# Nanobody replacements against an alphaproteobacterial peptidase S1

An aspartate on one strand of the target marked the binding site, pairing with an arginine from the nanobody's CDR3 amid a stretch of strands and loops. The target was peptidase S1 from Alphaproteobacteria, possibly a single domain of it. All structures and binding outcomes here were computer predictions, not measurements.

Target sequence: MACPDYRLYGTEYSFSGQQAYQAIGFPVAAGGSSRLSSCGIRFLSDTGDGYVTQAPDFTFTINKLSGYQLEFRVESECDAVLVINTGDANWYYDDDDAGNIDPQIRLTRPSEGIYDVWIGTYDGKTCSARLIVETF

Starting nanobody (VHH): QVQLQESGGGLVQPGGSLRLSCTASESPYRIAFMGWYRQISGKERELVARISSNGVFIDYSDSVKGRFTITRDNTKNTVYLQMNSLKRGDTAVYYCNALIIVGRGLEDIWGQGTQVTVSS

Here is the predicted structure of the unmutated complex.
Amino acid sequence: MACPDYRLYGTEYSFSGQQAYQAIGFPVAAGGSSRLSSCGIRFLSDTGDGYVTQAPDFTFTINKLSGYQLEFRVESECDAVLVINTGDANWYYDDDDAGNIDPQIRLTRPSEGIYDVWIGTYDGKTCSARLIVETF
Amino acid sequence: QVQLQESGGGLVQPGGSLRLSCTASESPYRIAFMGWYRQISGKERELVARISSNGVFIDYSDSVKGRFTITRDNTKNTVYLQMNSLKRGDTAVYYCNALIIVGRGLEDIWGQGTQVTVSS
């Protein structure tokens, strides 16, 4: 039983806070077989369950974030979950349990560095999704 | 330790062209961006152009848009800056820069600088 591991690399992209101001979209297949509740992860945001891959779906390198807030959100037809490990090695989680609101994590003082992102599903099935990265 | 080898500067008349190149040494560190900053005499070092490692994201300062083009040859770990329609205001020391990934953080690596002089 593998757990999400931020030391592994997902698909790599590098961009600045200004470049994400126009919102950048990334198609992805949400899913995986690693159950979050079995992994002993302490999230700084909401706590929940779901299934992700061991490697991140994306590994972002983001700089020039001073003065921006940084948001990751998922658009999908399924019960998606969003997991992030930041440059400070902190874990964040969100799901879509707030009605019609897709998973969203917004960081008010984002640090520059590596952001590993997993897009999973609550039930462990695979579905098509779109990750949106946007600064404000 | 990444080292940057620069070439290409010199003296050119207004309206002329120069091409800068910068090669990063082989290294276990991954590079997020490579590009150029410049320092005009009496001013702070400023971004000129940079390109992400996979070429997808490119950034130019407003003062050079439409005149300068940055490109990357990943087989040689090399970036090029084509500088066209040069103006006297482009006179500066141009520094190659690489933003490298160290652990989960970022570090700037700088070249030694290349003088570009635009004068009649």

Numbering ran sequentially along each chain, without an antibody scheme. Each variant was built on the running best and compared with it.

## 1. R30T and S52D

With R30T in CDR1 and S52D in CDR2, predicted binding deteriorated sharply. Binder R30 had rested against target Y9 and formed a salt bridge with E12, while binder S52 lay against target S14. The variant could not be placed reliably. Losing a positive charge and adding a negative one may have suited this acidic edge poorly, but the two effects could not be separated.

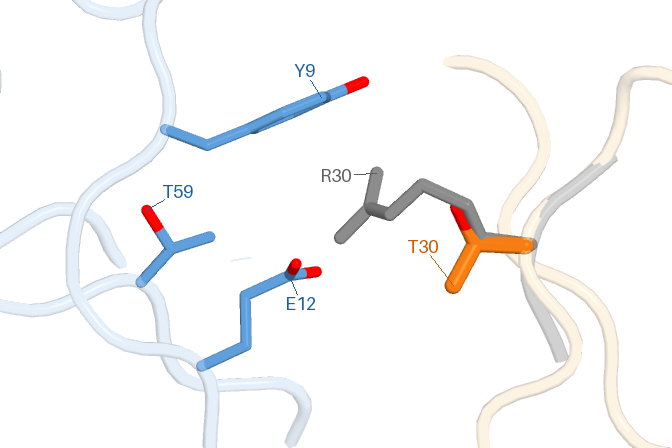
R30T laid onto the earlier pose near target Y9, E12 and T59, with the old side chain gray, the new one orange and target residues blue. These views use one predicted model apiece and draw its polar contacts as dashes; only those that persist from model to model count as bonds in the text.

## 2. D59E

D59E, in CDR2, seemed to help predicted binding. The binder's aspartate had only grazed target Q19, whereas glutamate formed a salt bridge with K64 on a target loop. The extra methylene probably brought the same charge within reach of the lysine. This variant became the running best.

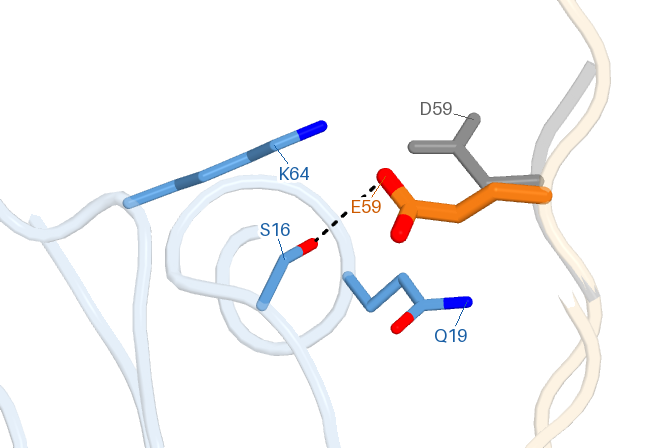
D59E with target S16, Q19 and K64.

## 3. S52F and F57R

Per the model, the CDR2 pair S52F and F57R probably impaired recognition severely. Binder F57 had nestled among target Y13, F15, Q19 and I24, and S52 had touched target S14. No dependable complex emerged. Arginine may have been a poor match for that largely nonpolar patch, phenylalanine may have crowded S14, or both.

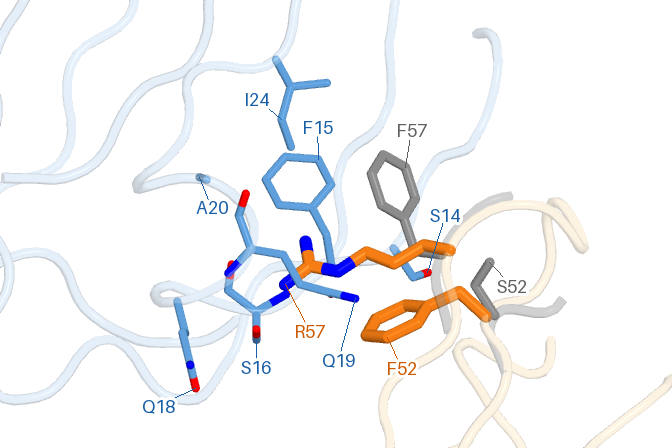
S52F and F57R laid onto the earlier pose near target S14, F15, Q19 and I24.

## 4. N54A

Predicted binding with N54A worsened greatly. Binder N54, in CDR2, had hydrogen-bonded to the backbone of target E12, which alanine merely brushed. Binder F57 also lost its contact with target Q19, suggesting that the asparagine helped position the rest of the loop.

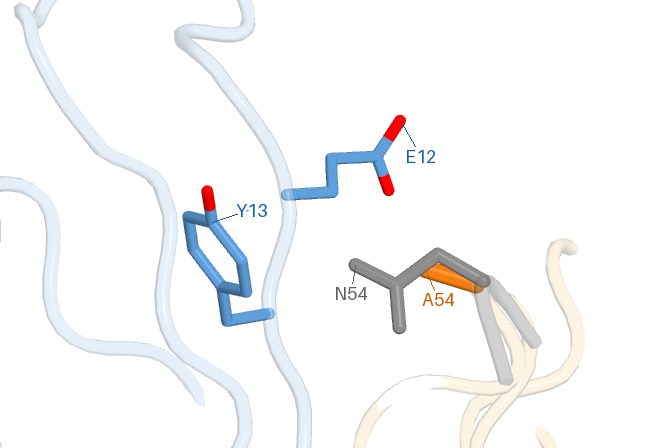
N54A with target E12 and Y13.

## 5. A32Q

The A32Q variant was predicted to perform far worse than the running best. Binder A32, in CDR1, had sat against target T61 and made a backbone hydrogen bond to S14. With glutamine, the binding geometry was uncertain. So close an approach to the target's strands probably left little room for a long side chain.

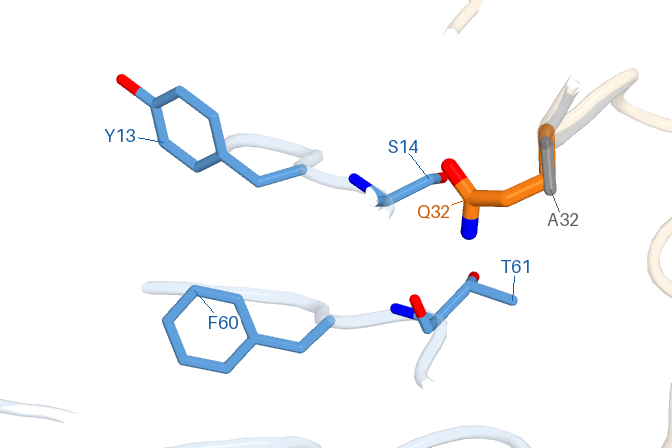
A32Q laid onto the earlier pose near target Y13, S14, F60 and T61.

## 6. I58W

With I58W in CDR2, modelled binding deteriorated. Both residues hydrogen-bonded through their backbone to Q19, in a target helix, so the larger ring added no contact. Binder S52 meanwhile lost touch with target S14, perhaps because the bulk shifted the loop.

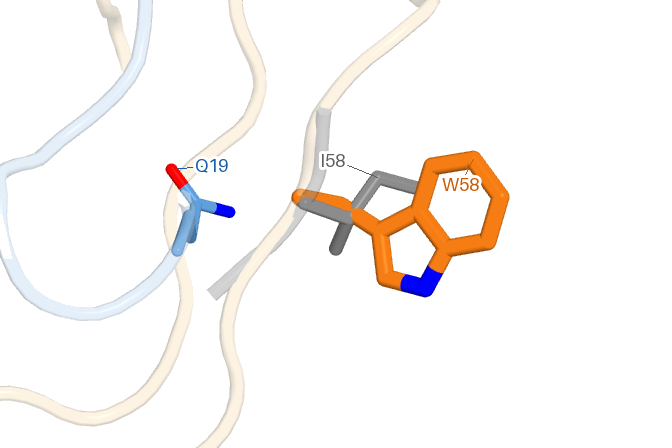
I58W with target Q19.

## 7. E59W

E59W seemed to hurt predicted binding badly. It removed the carboxylate that paired with target K64, and the model found no convincing placement for the variant. Together with the earlier aspartate, this suggested that binder position 59 needed both reach and negative charge, although tryptophan's bulk may also have interfered.

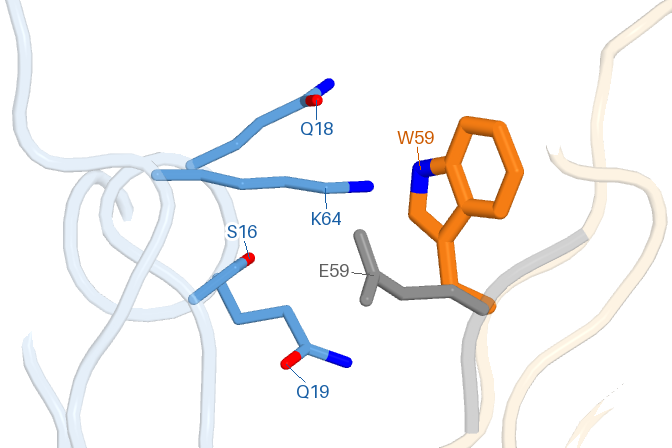
E59W laid onto the earlier pose near target S16, Q18, Q19 and K64.

## 8. V56W and I101T

Per the model, V56W in CDR2 with I101T in CDR3 probably weakened recognition by a wide margin. Binder V56 had scarcely reached target Y13, while tryptophan lay against both Y13 and F26. At binder position 101, threonine kept the contact with target I114. These contacts did not explain the loss. A smaller, more polar partner for I114 might have contributed, but neither replacement was tested alone.

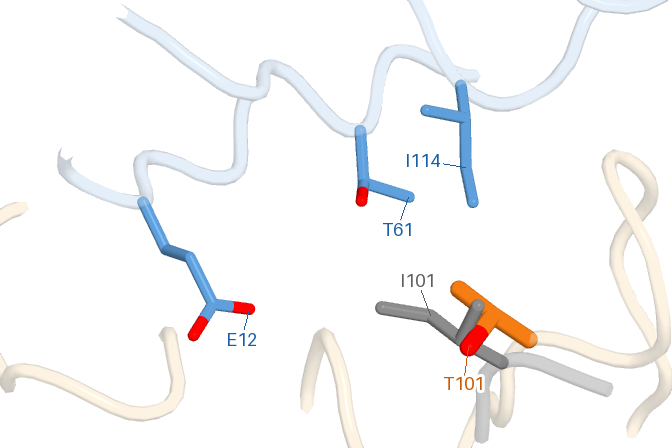
I101T with target E12, T61 and I114.

## 9. R104N

Computed binding with R104N worsened steeply. Binder R104, in CDR3, had formed the salt bridge with target D116 and lain against Y6, G87 and I114. It had also hydrogen-bonded to the N85 side chain and the backbone of N85 and T86. The variant had no trustworthy pose. Short, neutral asparagine probably could not stand in for arginine's long stem and charged, hydrogen-bonding tip.

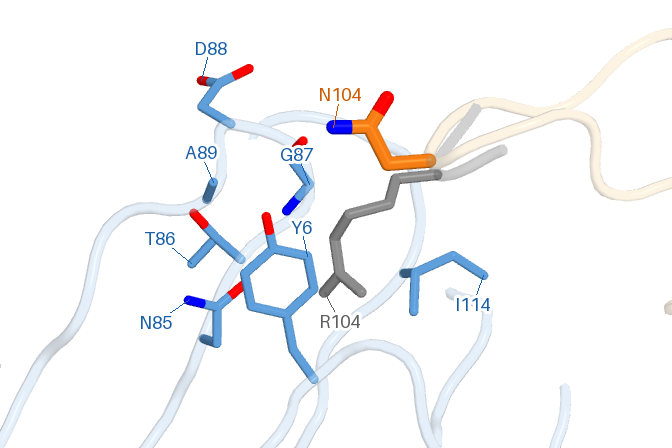
R104N laid onto the earlier pose near target Y6, N85, T86, G87 and I114.

## 10. G105K and L106I

The variant with G105K and L106I, both in CDR3, was predicted to outperform the running best. Binder G105 had made no lasting contact, whereas lysine formed a salt bridge with D88 on a target loop. At binder position 106, leucine had touched target T61 and G113, and isoleucine touched E112 and G113. Binder R50 also gained contact with target K64.

The new charge pair and the altered packing were both plausible contributors, so neither replacement could take sole credit. Both were carried forward with E59 as the running best.

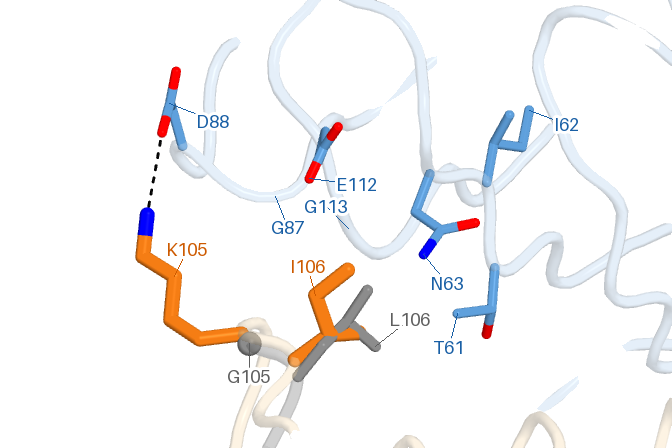
G105K and L106I with target T61, D88, E112 and G113.

## 11. A32G

With A32G, predicted binding deteriorated markedly. Glycine removed the binder methyl group that rested on target T61, and no reliable arrangement was found. It may also have loosened CDR1. Since glutamine had fared poorly too, the position appeared to favor a small side chain that still filled the space.

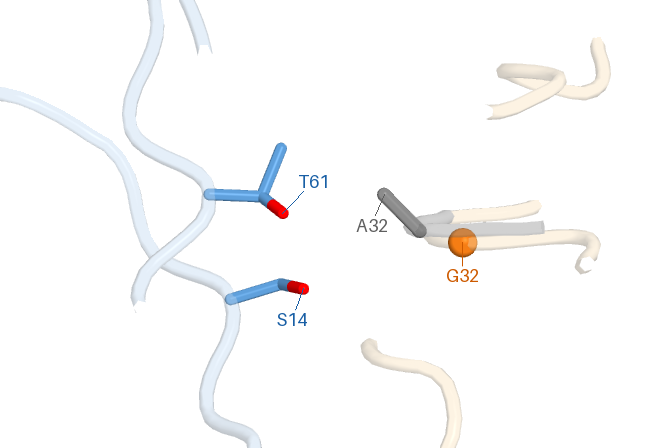
A32G laid onto the earlier pose near target S14 and T61.

## 12. R30N and R50K

R30N in CDR1 with R50K in CDR2 seemed to hurt modelled binding severely. Binder R30 had engaged target Y9 and E12. Binder R50 had hydrogen-bonded to target N63 and lain against K64 despite their like charges. The variant's placement was uncertain.

Asparagine gave up the charge at position 30, while lysine kept it at 50 but lacked arginine's broad hydrogen-bonding group. Both variants lacking R30 fared badly, which hinted at its importance, but each carried a second replacement.

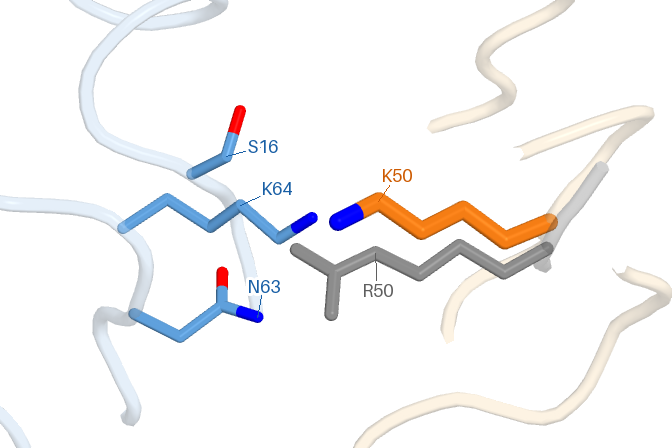
R50K with target S16, N63 and K64.

## 13. I58V

Per the model, I58V probably left recognition about the same. Valine kept the binder's backbone hydrogen bond to target Q19, a bond that did not involve the side chain. A compact, branched residue apparently sufficed where tryptophan had been less welcome. The running best retained I58.

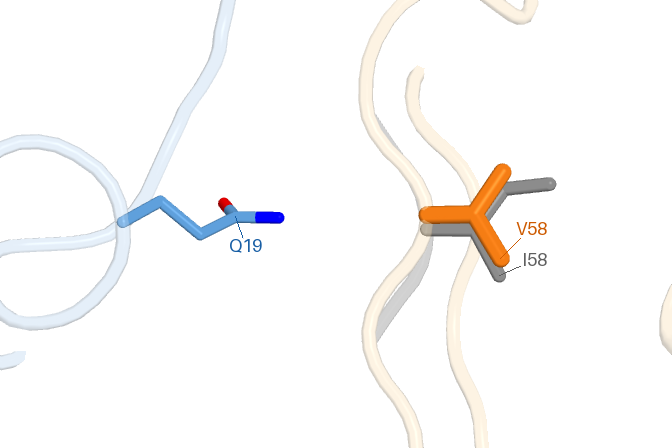
I58V with target Q19.

## 14. N54D

Predicted binding with N54D worsened greatly. Aspartate lay against target Y13 but lost the hydrogen bond to the E12 backbone, and binder R50 lost contact with target K64. Although similar in shape to asparagine, aspartate normally cannot donate a side-chain hydrogen bond, and it put negative charge near a glutamate. The missing donor was the likeliest explanation shared with alanine.

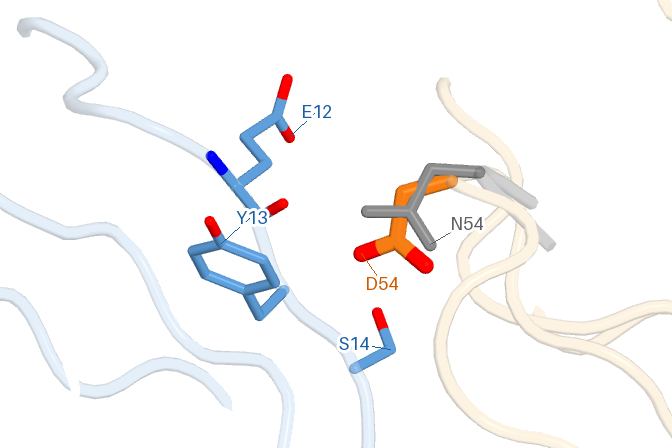
N54D with target E12, Y13 and S14.

## 15. E59D and I106L

The variant with E59D and I106L was predicted to perform far worse than the running best. Binder D59 lost the salt bridge with target K64 and again only skimmed Q19. Binder L106 returned to target T61 and G113, leaving E112. The loss agreed with the earlier advantage of glutamate, though the share due to position 106 remained unknown. K105 was still present and was not enough to preserve the predicted gains.

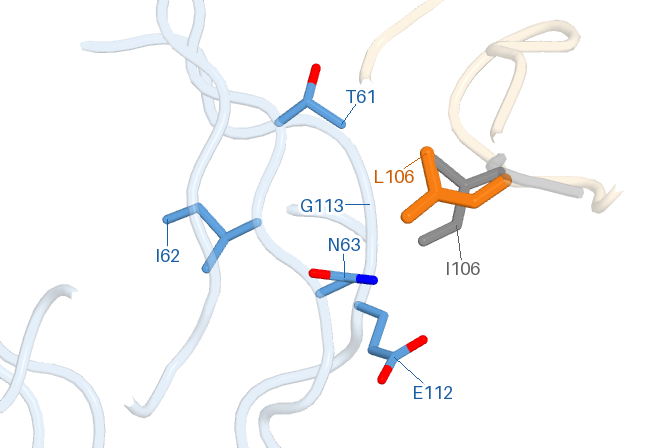
I106L with target T61, N63, E112 and G113.

## The overall best design

The best design was variant 10, carrying D59E, G105K and L106I. Its predicted binding was far better than that of the starting nanobody, with moderate confidence in the modelled interface.

Final sequence: QVQLQESGGGLVQPGGSLRLSCTASESPYRIAFMGWYRQISGKERELVARISSNGVFIEYSDSVKGRFTITRDNTKNTVYLQMNSLKRGDTAVYYCNALIIVGRKIEDIWGQGTQVTVSS

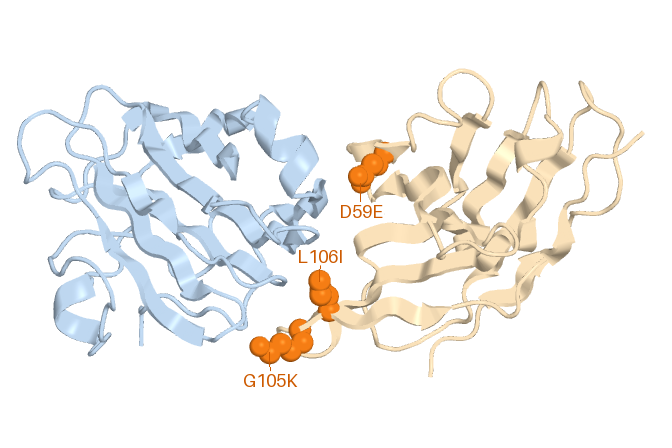
The final complex, with the target pale blue, the binder pale orange and side chains that differed from the start as orange spheres.

## What the target wanted

Single replacements gave the clearest guidance. The predictions favored arginine at binder 104 for target D116 and the N85–T86 backbone, and asparagine at 54 as a likely donor to the E12 backbone. They also favored glutamate at 59, long enough to reach target K64, and alanine at 32 against target T61. Position 58 bonded through its backbone and accepted isoleucine or valine.

Paired replacements gave more tentative support to lysine at binder 105 facing target D88, together with isoleucine at 106 beside E112 and G113. The same caution applied to keeping binder R30 for target E12, R50 for N63, F57 for the Y13–F15–I24 patch and I101 for I114. Binder F33 and L99 added contacts with target S14–F15 and N63, respectively, but were never varied.

The predictions argued against shortening the charged side chains at binder 59 and 104, removing the amide at 54, enlarging or deleting the side chain at 32, and placing tryptophan at 58 or 59. Overall, they favored keeping the close-fitting contacts while adding opposite charges that could reach the target's loop residues K64 and D88.